# Mutational analysis of an antibody Fv designed against a PepSY domain-containing protein

The surface covered by the binder lay on a PepSY domain-containing protein and comprised a helix, the loop following it and parts of the neighboring strands, together with residues near both ends of the chain. The binder was an antibody Fv.

Target sequence: MSEIDMTAADRFMKKISDYYNDLGYPVVWEDVGSERQLEIQFKSESGYFVTATLLAEGNDVVIKDEWGRAQKIKATKGNLEMIKSWSEER

Starting Fv sequence: VH: EVQLVESGGGLVQPGGSLRLSCAASGFTFSDYAMHWVRQAPGKGLEWVASIHPGDGRTSYADSVKGRFTISADTSKNTAYLQMNSLRAEDTAVYYCARRDSSSSSPYSIIVGLAYWGQGTLVTVSS VL: DIQMTQSPSSLSASVGDRVTITCRASQSIYNNLAWYQQKPGKAPKLLIYSTNKLQSGVPSRFSGSRSGTDFTLTISSLQPEDFATYYCQQASFLQWTFGQGTKVEIK

Predicted complex (target, then binder):
């Protein structure tokens, strides 16, 4: 997929993956059926990894926690900064 | 095109301080994390610290936490490494480096430091 | 921390030889591994990114592969300019760690 074909959600997801990779978090793209999902791993207080999963749905971004609870958000600058804030403490 | 130039190395006594600079050009500075990697004489490579200039977020190797501070000045396209409480084991060539950009796919992770400066030598000795 | 165990520490080889260098990660790092070449007095040069992707300008005699936590750099036919030290680097988990290096010397 070229940059010309990227949706707002695709650009949002790329910014998140580059940001967390540059900070040294484990970042993986996984194919689940026909959908490509971004997985970011965070170290828990107990030392085990907790996974956040993100995927694009049209121009929206879906966030899933490790229990499968899903939240749909818009690909906005405010939401980008909210997701980047996960790198702060815990 | 992409250029990284380190400066500020020199001879310093144990317990002293030194500030390194990494002047960047040829890319949008705030879009890429900048990394410091060092190499002690005759030894391998060691990651030291990273900064994301767009929001100021940083990370540090355990060996330098509390002693080194990485910062960036986006108006000067320059990253800095403030080194305090220097020890003999901090003697090394210090490189700044940056990953490549991806233009072929939004769904790929570019792992690897494609751009490096020529390094600046820090010697910590009495 | 993830330990990267690189082997061998050094090797002697002749021009035309096939050279294999291995890095083992102490836990899964997915495909988040890079290979670097370094010549004396120079900065490292990226050869292979993301396990098996050839960096622009790097000759096709260099290749990378993975089997589980074992990663391999292969030089299919060693050339005079390939005598250098090689490093692997994991970029999956902080702290990012490098292998200790493999020095490839002329026989």
């Amino acid at each position: 997929m070229s940059e010309i074909d990227m949706t707002a959600a695709d650009r949002f997801m790329k910014k998140i993956s580059d940001y967390y990779n540059d900070l040294g978090y484990p970042v993986v793209w996984e194919d689940v059926g026909s959908e490509r999902q971004l997985e970011i791993q965070f170290k828990s207080e107990s030392g085990y990894f907790v996974t956040a999963t993100l995927l694009a749905e049209g121009n929206d971004v879906v966030i899933k926690d490790e229990w499968g609870r899903a939240q749909k958000i818009k690909a906005t600058k405010g939401n980008l900064e909210m997701i980047k804030s996960w790198s702060e403490e815990r | 095109e992409v250029q990284l130039v380190e400066s500020g190395g020199g001879l310093v006594q144990p317990g002293g301080s030194l500030r390194l600079s990494c002047a960047a050009s040829g890319f949008t500075f705030s879009d890429y994390a900048m990394h410091w990697v060092r190499q002690a004489p005759g030894k391998g490579l060691e990651w030291v610290a990273s900064i994301h200039p767009g929001d100021g977020r940083t990370s540090y190797a355990d060996s330098v936490k509390g002693r080194f501070t990485i910062s960036a000045d986006t108006s000067k396209n320059t990253a800095y490494l403030q080194m305090n409480s220097l020890r003999a084991e901090d003697t090394a060539v210090y490189y700044c480096a940056r990953r490549d950009s991806s233009s072929s796919s939004p769904y790929s992770i570019i792992v690897g430091l494609a751009y490096w400066g020529q390094g600046t030598l820090v010697t910590v000795s009495s | 921390d993830i330990q990267m165990t690189q082997s061998p520490s050094s090797l002697s080889a002749s021009v035309g030889d096939r050279v294999t260098i291995t890095c083992r990660a102490s836990q899964s790092i997915y495909n988040n591994l890079a290979w670097y070449q370094q010549k004396p007095g120079k900065a490292p040069k990226l050869l292979i990114y993301s396990t098996n992707k050839l960096q622009s300008g790097v000759p096709s005699r260099f290749s990378g592969s993975r089997s589980g936590t074992d990663f391999t750099l292969t030089i299919s036919s060693l050339q005079p300019e390939d005598f250098a030290t090689y490093y692997c680097q994991q970029a999956s988990f902080l702290q990012w760690t490098f292998g200790q290096g493999t020095k490839v010397e002329i026989k």

Binder residues are labeled heavy or light, and all others belong to the target. Numbering is sequential along each chain and follows no antibody scheme. A script chose the mutations, and each design was built on and compared with the template, the best design up to that point. Every structure, like every gain, loss or lack of change, was estimated by computation rather than measured.

1. The first design carried light Leu94Lys, in CDR-L3. The starting Fv could not be placed reliably on the target, so the leucine had no assignable partners. The calculation was indifferent to the mutation, and the template was retained. Placement remained uncertain with lysine, leaving no structural account of this exchange of a hydrophobic side chain for a charged one.

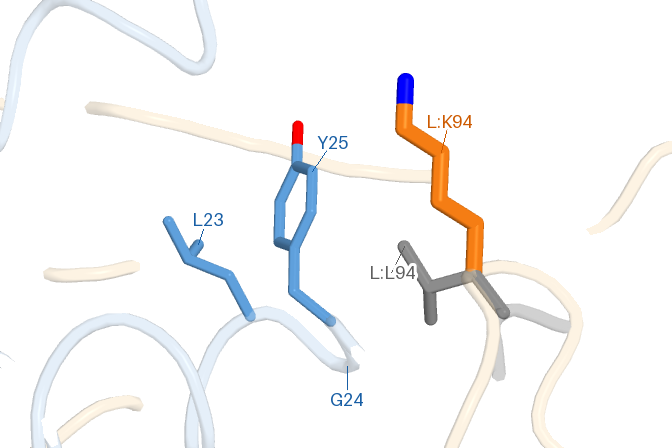
Light Leu94Lys is shown with the old side chain in gray, the new one in orange, and target residues Leu23, Gly24 and Tyr25 in blue. Throughout, dashed lines are the polar contacts of just the one model drawn; a bond that most other predictions lack is treated as absent in the text.

2. Light Tyr30Trp enlarged an aromatic residue in CDR-L1 whose contacts were likewise unknown. This design was disfavored and set aside. It also lacked a dependable binding mode, so the contacts could not explain the loss.

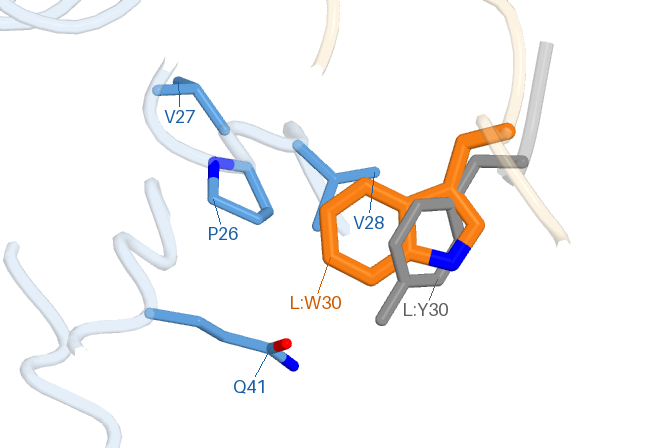
Light Tyr30Trp is shown with target residues Pro26, Val27, Val28 and Gln41.

3. Heavy Arg57Phe + heavy Tyr107Phe removed a positive charge from CDR-H2 and a hydroxyl from CDR-H3, at positions with no established partners. The calculation disfavored the pair, and the starting Fv remained the template. The complex was still poorly defined, and the effects of the two mutations could not be separated.

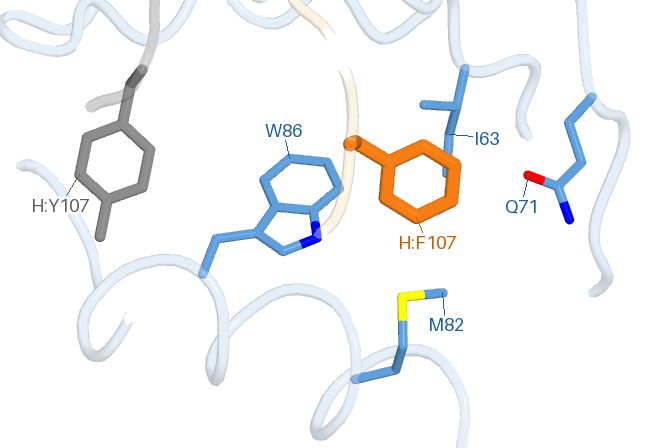
Heavy Tyr107Phe is shown with target residues Ile63, Gln71, Met82 and Trp86, with the old binder superimposed on the new pose.

4. Light Asn32Arg replaced a short amide in CDR-L1, again without assignable contacts, with a long cationic side chain. The mutation was favored by the calculation and entered the template. The Fv now adopted a well-defined position, in which light Arg32 hydrogen-bonded to Asn21 and to the backbone of Tyr25 and Val27 while resting against Pro26. The reach of arginine and its several hydrogen-bond donors probably allowed it to tie together the end of the target helix, the loop and the following strand.

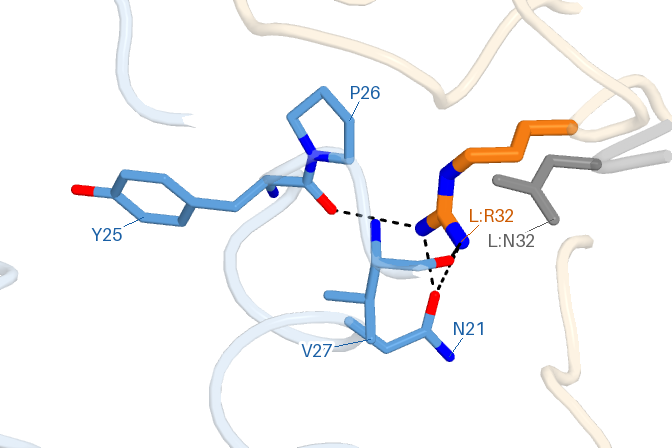
Light Asn32Arg is shown with target residues Asn21, Tyr25, Pro26 and Val27.

5. Heavy Ala33Lys + heavy Ser104Arg introduced two long basic residues. The alanine, in CDR-H1, had lain against Asp22 and hydrogen-bonded to it through its own backbone, whereas the serine, in CDR-H3, had only grazed Met1. The combination was strongly disfavored and was discarded. No reliable placement survived. Although lysine complements aspartate in charge, it may have been too large for the space beside Asp22, but the arginine could equally have been responsible.

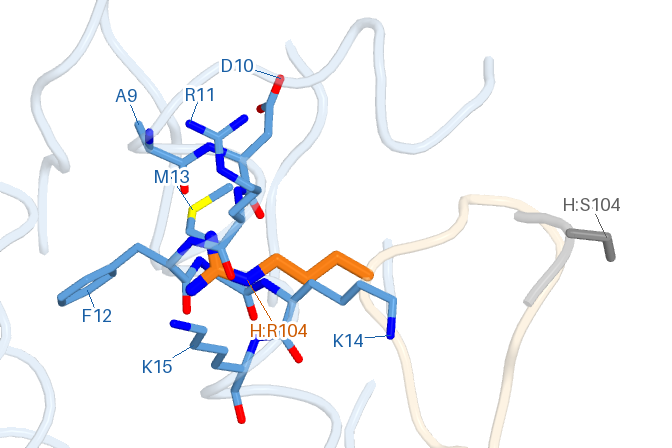
Heavy Ser104Arg is shown on the template's pose with target residues Ala9 through Lys15.

6. Heavy Ile109Met altered a CDR-H3 residue that had nestled against Val27 and Trp29. The calculation disfavored methionine, so isoleucine was kept. The position of the Fv became uncertain. Since both side chains are hydrophobic, the result suggested that this patch of strand suited a compact, branched shape better than a flexible, linear one.

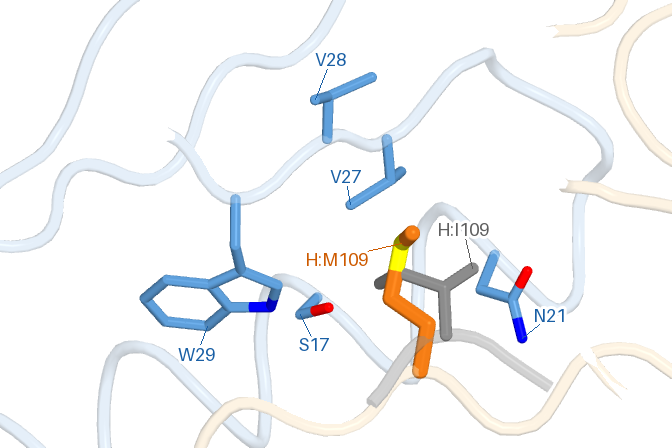
Heavy Ile109Met is shown with target residues Ser17, Asn21, Val27, Val28 and Trp29.

7. Heavy Arg57Ser + heavy Tyr107Trp shortened one side chain and enlarged another. The arginine had contacted Leu23 and Ser87, hydrogen-bonding to both the side chain and backbone of the latter, and the tyrosine had leaned on Trp29 and Arg36. This design was heavily disfavored, and the template stood. The model no longer settled on a binding mode. Loss of the arginine's hydrogen bonds and crowding by the larger indole were both plausible causes, and neither was tested alone.

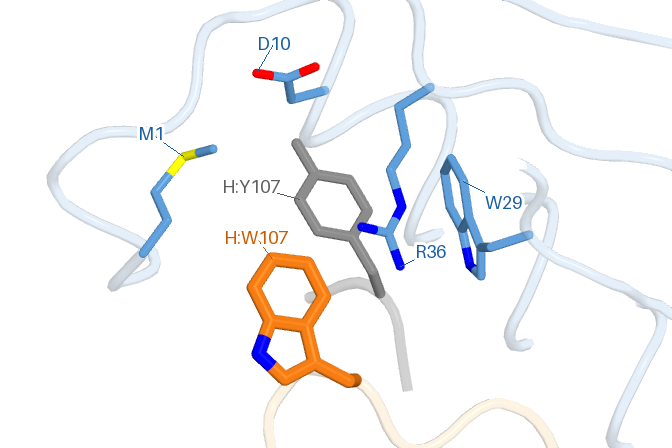
Heavy Tyr107Trp is shown on the template's pose with target residues Met1, Asp10, Trp29 and Arg36.

8. Light Arg32Phe put an aromatic ring in place of the arginine that contacted Pro26 and hydrogen-bonded to Asn21, Tyr25 and Val27. Phenylalanine was disfavored, and arginine stayed. The complex again became ill-defined. Together with design 4, this implied that the position needed both length and hydrogen-bond donors, since asparagine offered donors with little reach and phenylalanine offered bulk without donors.

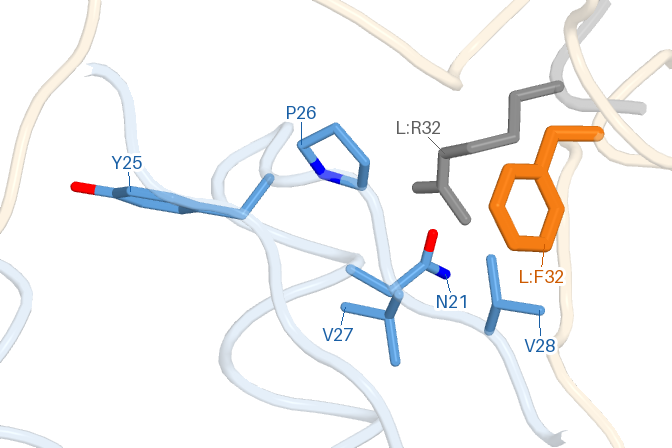
Light Arg32Phe is shown with target residues Asn21, Tyr25, Pro26, Val27 and Val28.

9. Light Trp96Phe reduced the size of a CDR-L3 aromatic residue that had sat against Gly24. The calculation strongly favored this design, which became the template. The phenylalanine contacted Leu23 instead. The smaller ring may have let the target loop seat more comfortably while preserving a nonpolar surface, although so modest a change in contacts did not fully explain the size of the gain.

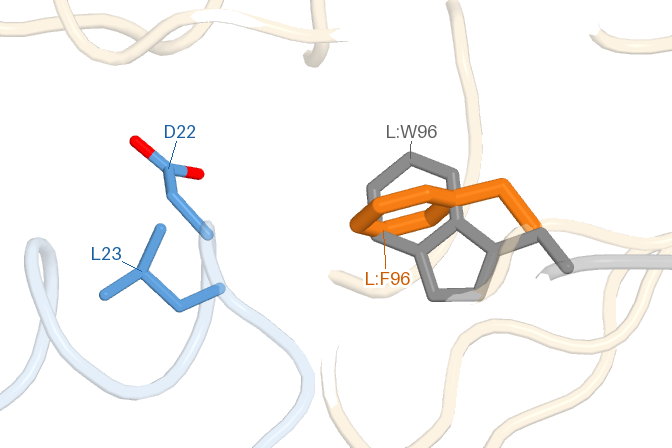
Light Trp96Phe is shown with target residues Asp22 and Leu23, with the old binder superimposed on the new pose.

10. Heavy His52Tyr exchanged one ring for another in CDR-H2, where histidine had touched Tyr19 and Asp22. The mutation was neither favored nor disfavored and was not carried forward. Tyrosine kept the same partners, while elsewhere light Arg32 gained a contact with Tyr25 and heavy Arg57 lost one with Leu23. Either ring apparently provided adequate packing against the helix.

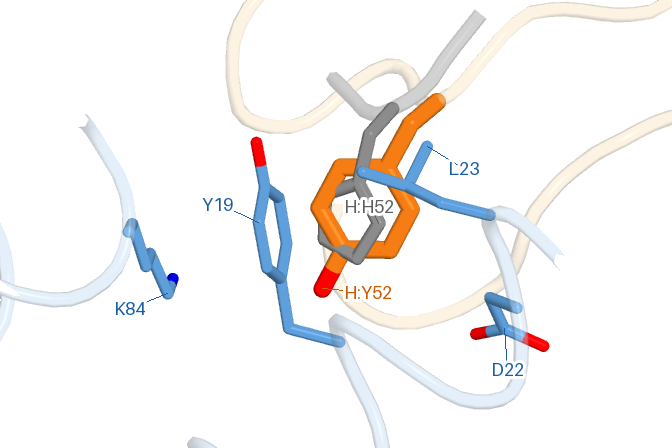
Heavy His52Tyr is shown with target residues Tyr19, Asp22, Leu23 and Lys84.

11. Light Phe93Trp + light Leu94Lys changed adjacent residues of CDR-L3. The phenylalanine had contacted Tyr25, Pro26, Lys43 and Phe49 and shared a main-chain hydrogen bond with Gly24, and the leucine had both packed against Leu23 and shared a main-chain hydrogen bond with it. The pair was favored, and both mutations joined the template. Light Trp93 kept the bond to Gly24 and covered Pro26, Gln41, Phe42, Lys43 and Phe49. Light Lys94 lay along Tyr25, with its backbone now bonded to that of Gly24. In addition, heavy His52 reached Leu23, and heavy Arg57 met Glu88 in a salt bridge. The broader indole plausibly covered more of the strand surface while lysine took over Tyr25. Lysine alone had been neutral in design 1, but in an Fv without a defined position, so credit here could not be divided.

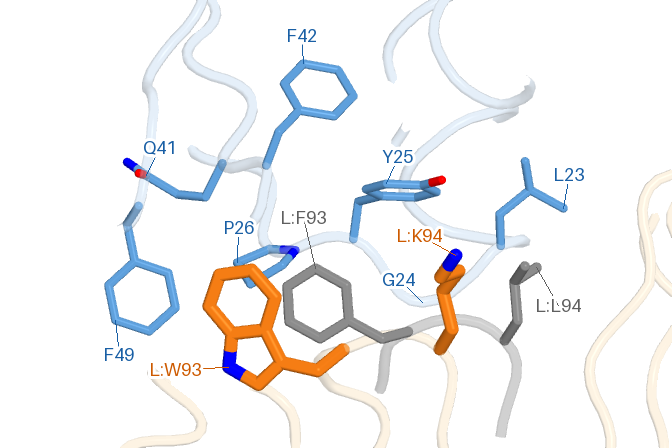
Light Phe93Trp + light Leu94Lys is shown with target residues Leu23, Gly24, Tyr25, Pro26, Gln41, Phe42 and Phe49.

12. Heavy Tyr32Phe removed the hydroxyl from a CDR-H1 residue in marginal contact with Asp22. The calculation showed no real preference, and the template was unchanged. Phenylalanine brushed Asp22 just as lightly, which suggested that the hydroxyl contributed little to the interface.

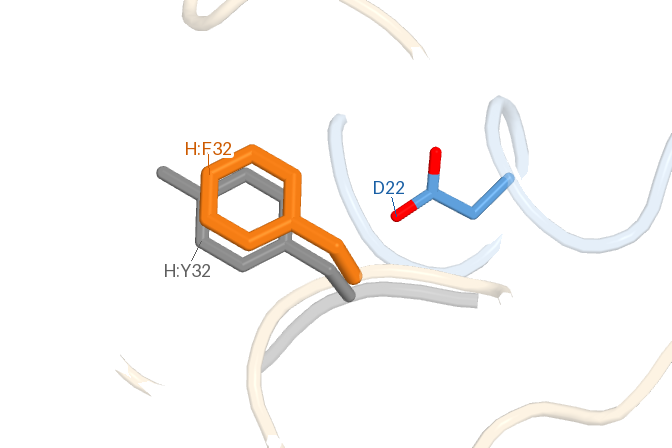
Heavy Tyr32Phe is shown with target residue Asp22.

13. Light Phe96Gly deleted the ring that, in the current template, rested on Gly24. Glycine was strongly disfavored and was not adopted. The Fv could no longer be positioned with confidence. Removing the side chain probably left a cavity beside the target loop and may also have made CDR-L3 more flexible, so the benefit of a smaller residue in design 9 had a limit.

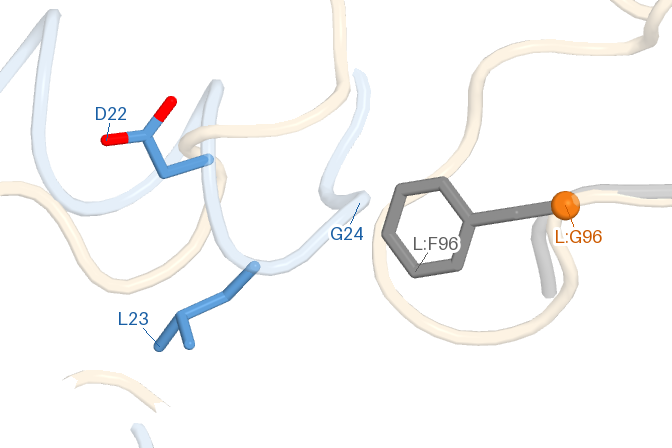
Light Phe96Gly is shown on the template's pose with target residues Asp22, Leu23 and Gly24.

14. Heavy Ser103Arg placed a large cation in CDR-H3, where serine had made only glancing contact with Glu3 and Lys14. The calculation disfavored it by a wide margin, and serine was retained. No trustworthy arrangement of the complex emerged. The sparse original contacts did not explain the loss, though crowding, repulsion from Lys14 or an altered loop conformation might have contributed.

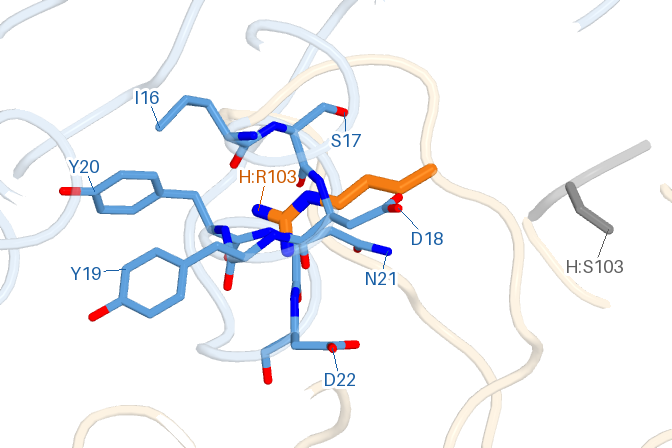
Heavy Ser103Arg is shown on the template's pose with target residues Ile16 through Asp22.

15. Light Phe96Glu substituted an acidic side chain for the ring lying against Gly24. This design was strongly disfavored, leaving phenylalanine in place. The complex remained defined, but the glutamate only skimmed Asp22. Heavy His52 and heavy Arg57 lost their packing with Leu23, and heavy Arg99 lost its packing with Asp22. New contacts of light Arg32 with Gly24 and light Trp93 with Tyr25, and a main-chain hydrogen bond between light Lys94 and Leu23, evidently did not compensate. A carboxylate near Asp22 was probably repelled and costly to bury. Of the four residues examined here, the medium-sized nonpolar ring appeared to fit best.

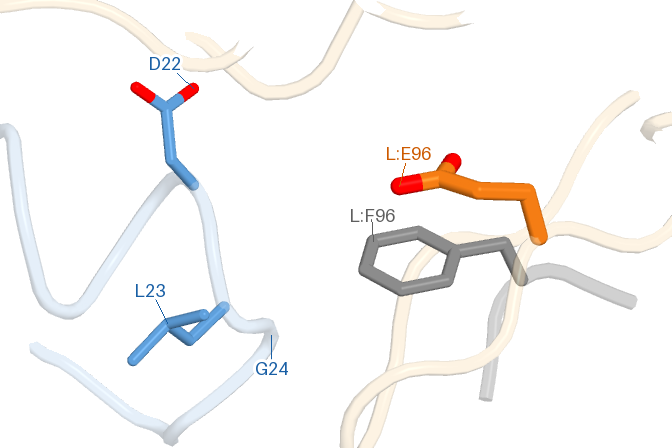
Light Phe96Glu is shown with target residues Asp22, Leu23 and Gly24.

16. Heavy Tyr107Phe + light Trp93Leu trimmed two aromatic residues. The tyrosine had contacted Met1, Trp29 and Arg36, and the tryptophan had spanned Pro26, Gln41, Phe42, Lys43 and Phe49 while its backbone bonded to Gly24. The calculation strongly disfavored the pair, and neither mutation was kept. The binding mode became indeterminate. Leucine probably could not cover the area of the indole, but loss of the tyrosine hydroxyl, also part of disfavored design 3, could not be excluded as a cause.

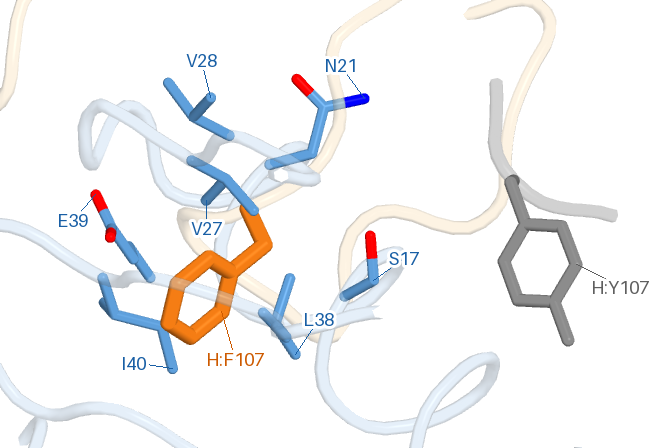
Heavy Tyr107Phe is shown on the template's pose with target residues Ser17, Asn21, Val27, Val28, Leu38, Glu39 and Ile40.

The best design overall was design 11, which the calculation strongly favored over the starting Fv and modeled with a confident interface. It carried light Asn32Arg + light Phe93Trp + light Leu94Lys + light Trp96Phe, with the heavy chain unchanged.

Final Fv sequence: VH: EVQLVESGGGLVQPGGSLRLSCAASGFTFSDYAMHWVRQAPGKGLEWVASIHPGDGRTSYADSVKGRFTISADTSKNTAYLQMNSLRAEDTAVYYCARRDSSSSSPYSIIVGLAYWGQGTLVTVSS VL: DIQMTQSPSSLSASVGDRVTITCRASQSIYNRLAWYQQKPGKAPKLLIYSTNKLQSGVPSRFSGSRSGTDFTLTISSLQPEDFATYYCQQASWKQFTFGQGTKVEIK

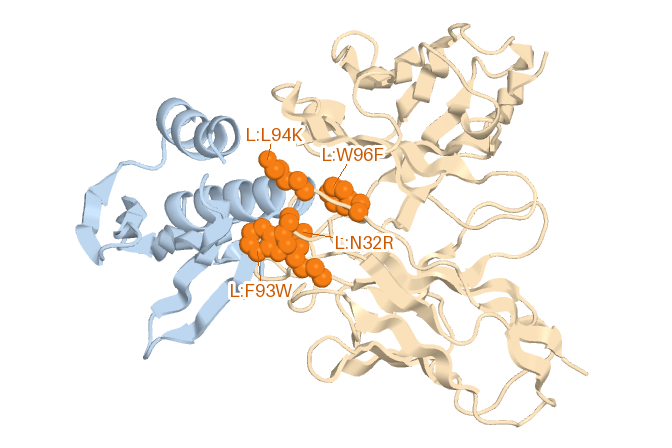
The whole final complex is shown with the target in pale blue, the binder in pale orange, and side chains that differ from the start as orange spheres.

Taken together, the predictions favored a binder that gripped the target from Asn21 to Val27, often through its backbone. On the light chain, they preferred a long hydrogen-bond donor at position 32 and phenylalanine at position 96. They also preferred a broad aromatic at light 93 with lysine at light 94, a gain established only for the pair.

The heavy chain supplied the surrounding contacts in the final model. Heavy Arg99 formed salt bridges with Asp18 and Asp22, and heavy Arg57 engaged Ser87 and Glu88. Heavy Asp55 hydrogen-bonded to Tyr19, and heavy Ser102 to Lys14 and Asp18, while heavy Tyr107 and heavy Ile109 packed around Trp29. Among these, only the preference for a branched isoleucine at heavy 109 was tested in isolation. Conservative ring exchanges at heavy 32 and heavy 52 were tolerated without benefit.

The predictions argued against tryptophan, glycine or an acid at light 96, and against a short amide or a nonpolar ring at light 32. They also disfavored long basic residues in place of small ones at heavy 103 and, jointly, at heavy 33 and heavy 104. Despite the acidic residues on this surface, added positive charge appeared to improve predicted binding only where the side chain had both room and suitable partners.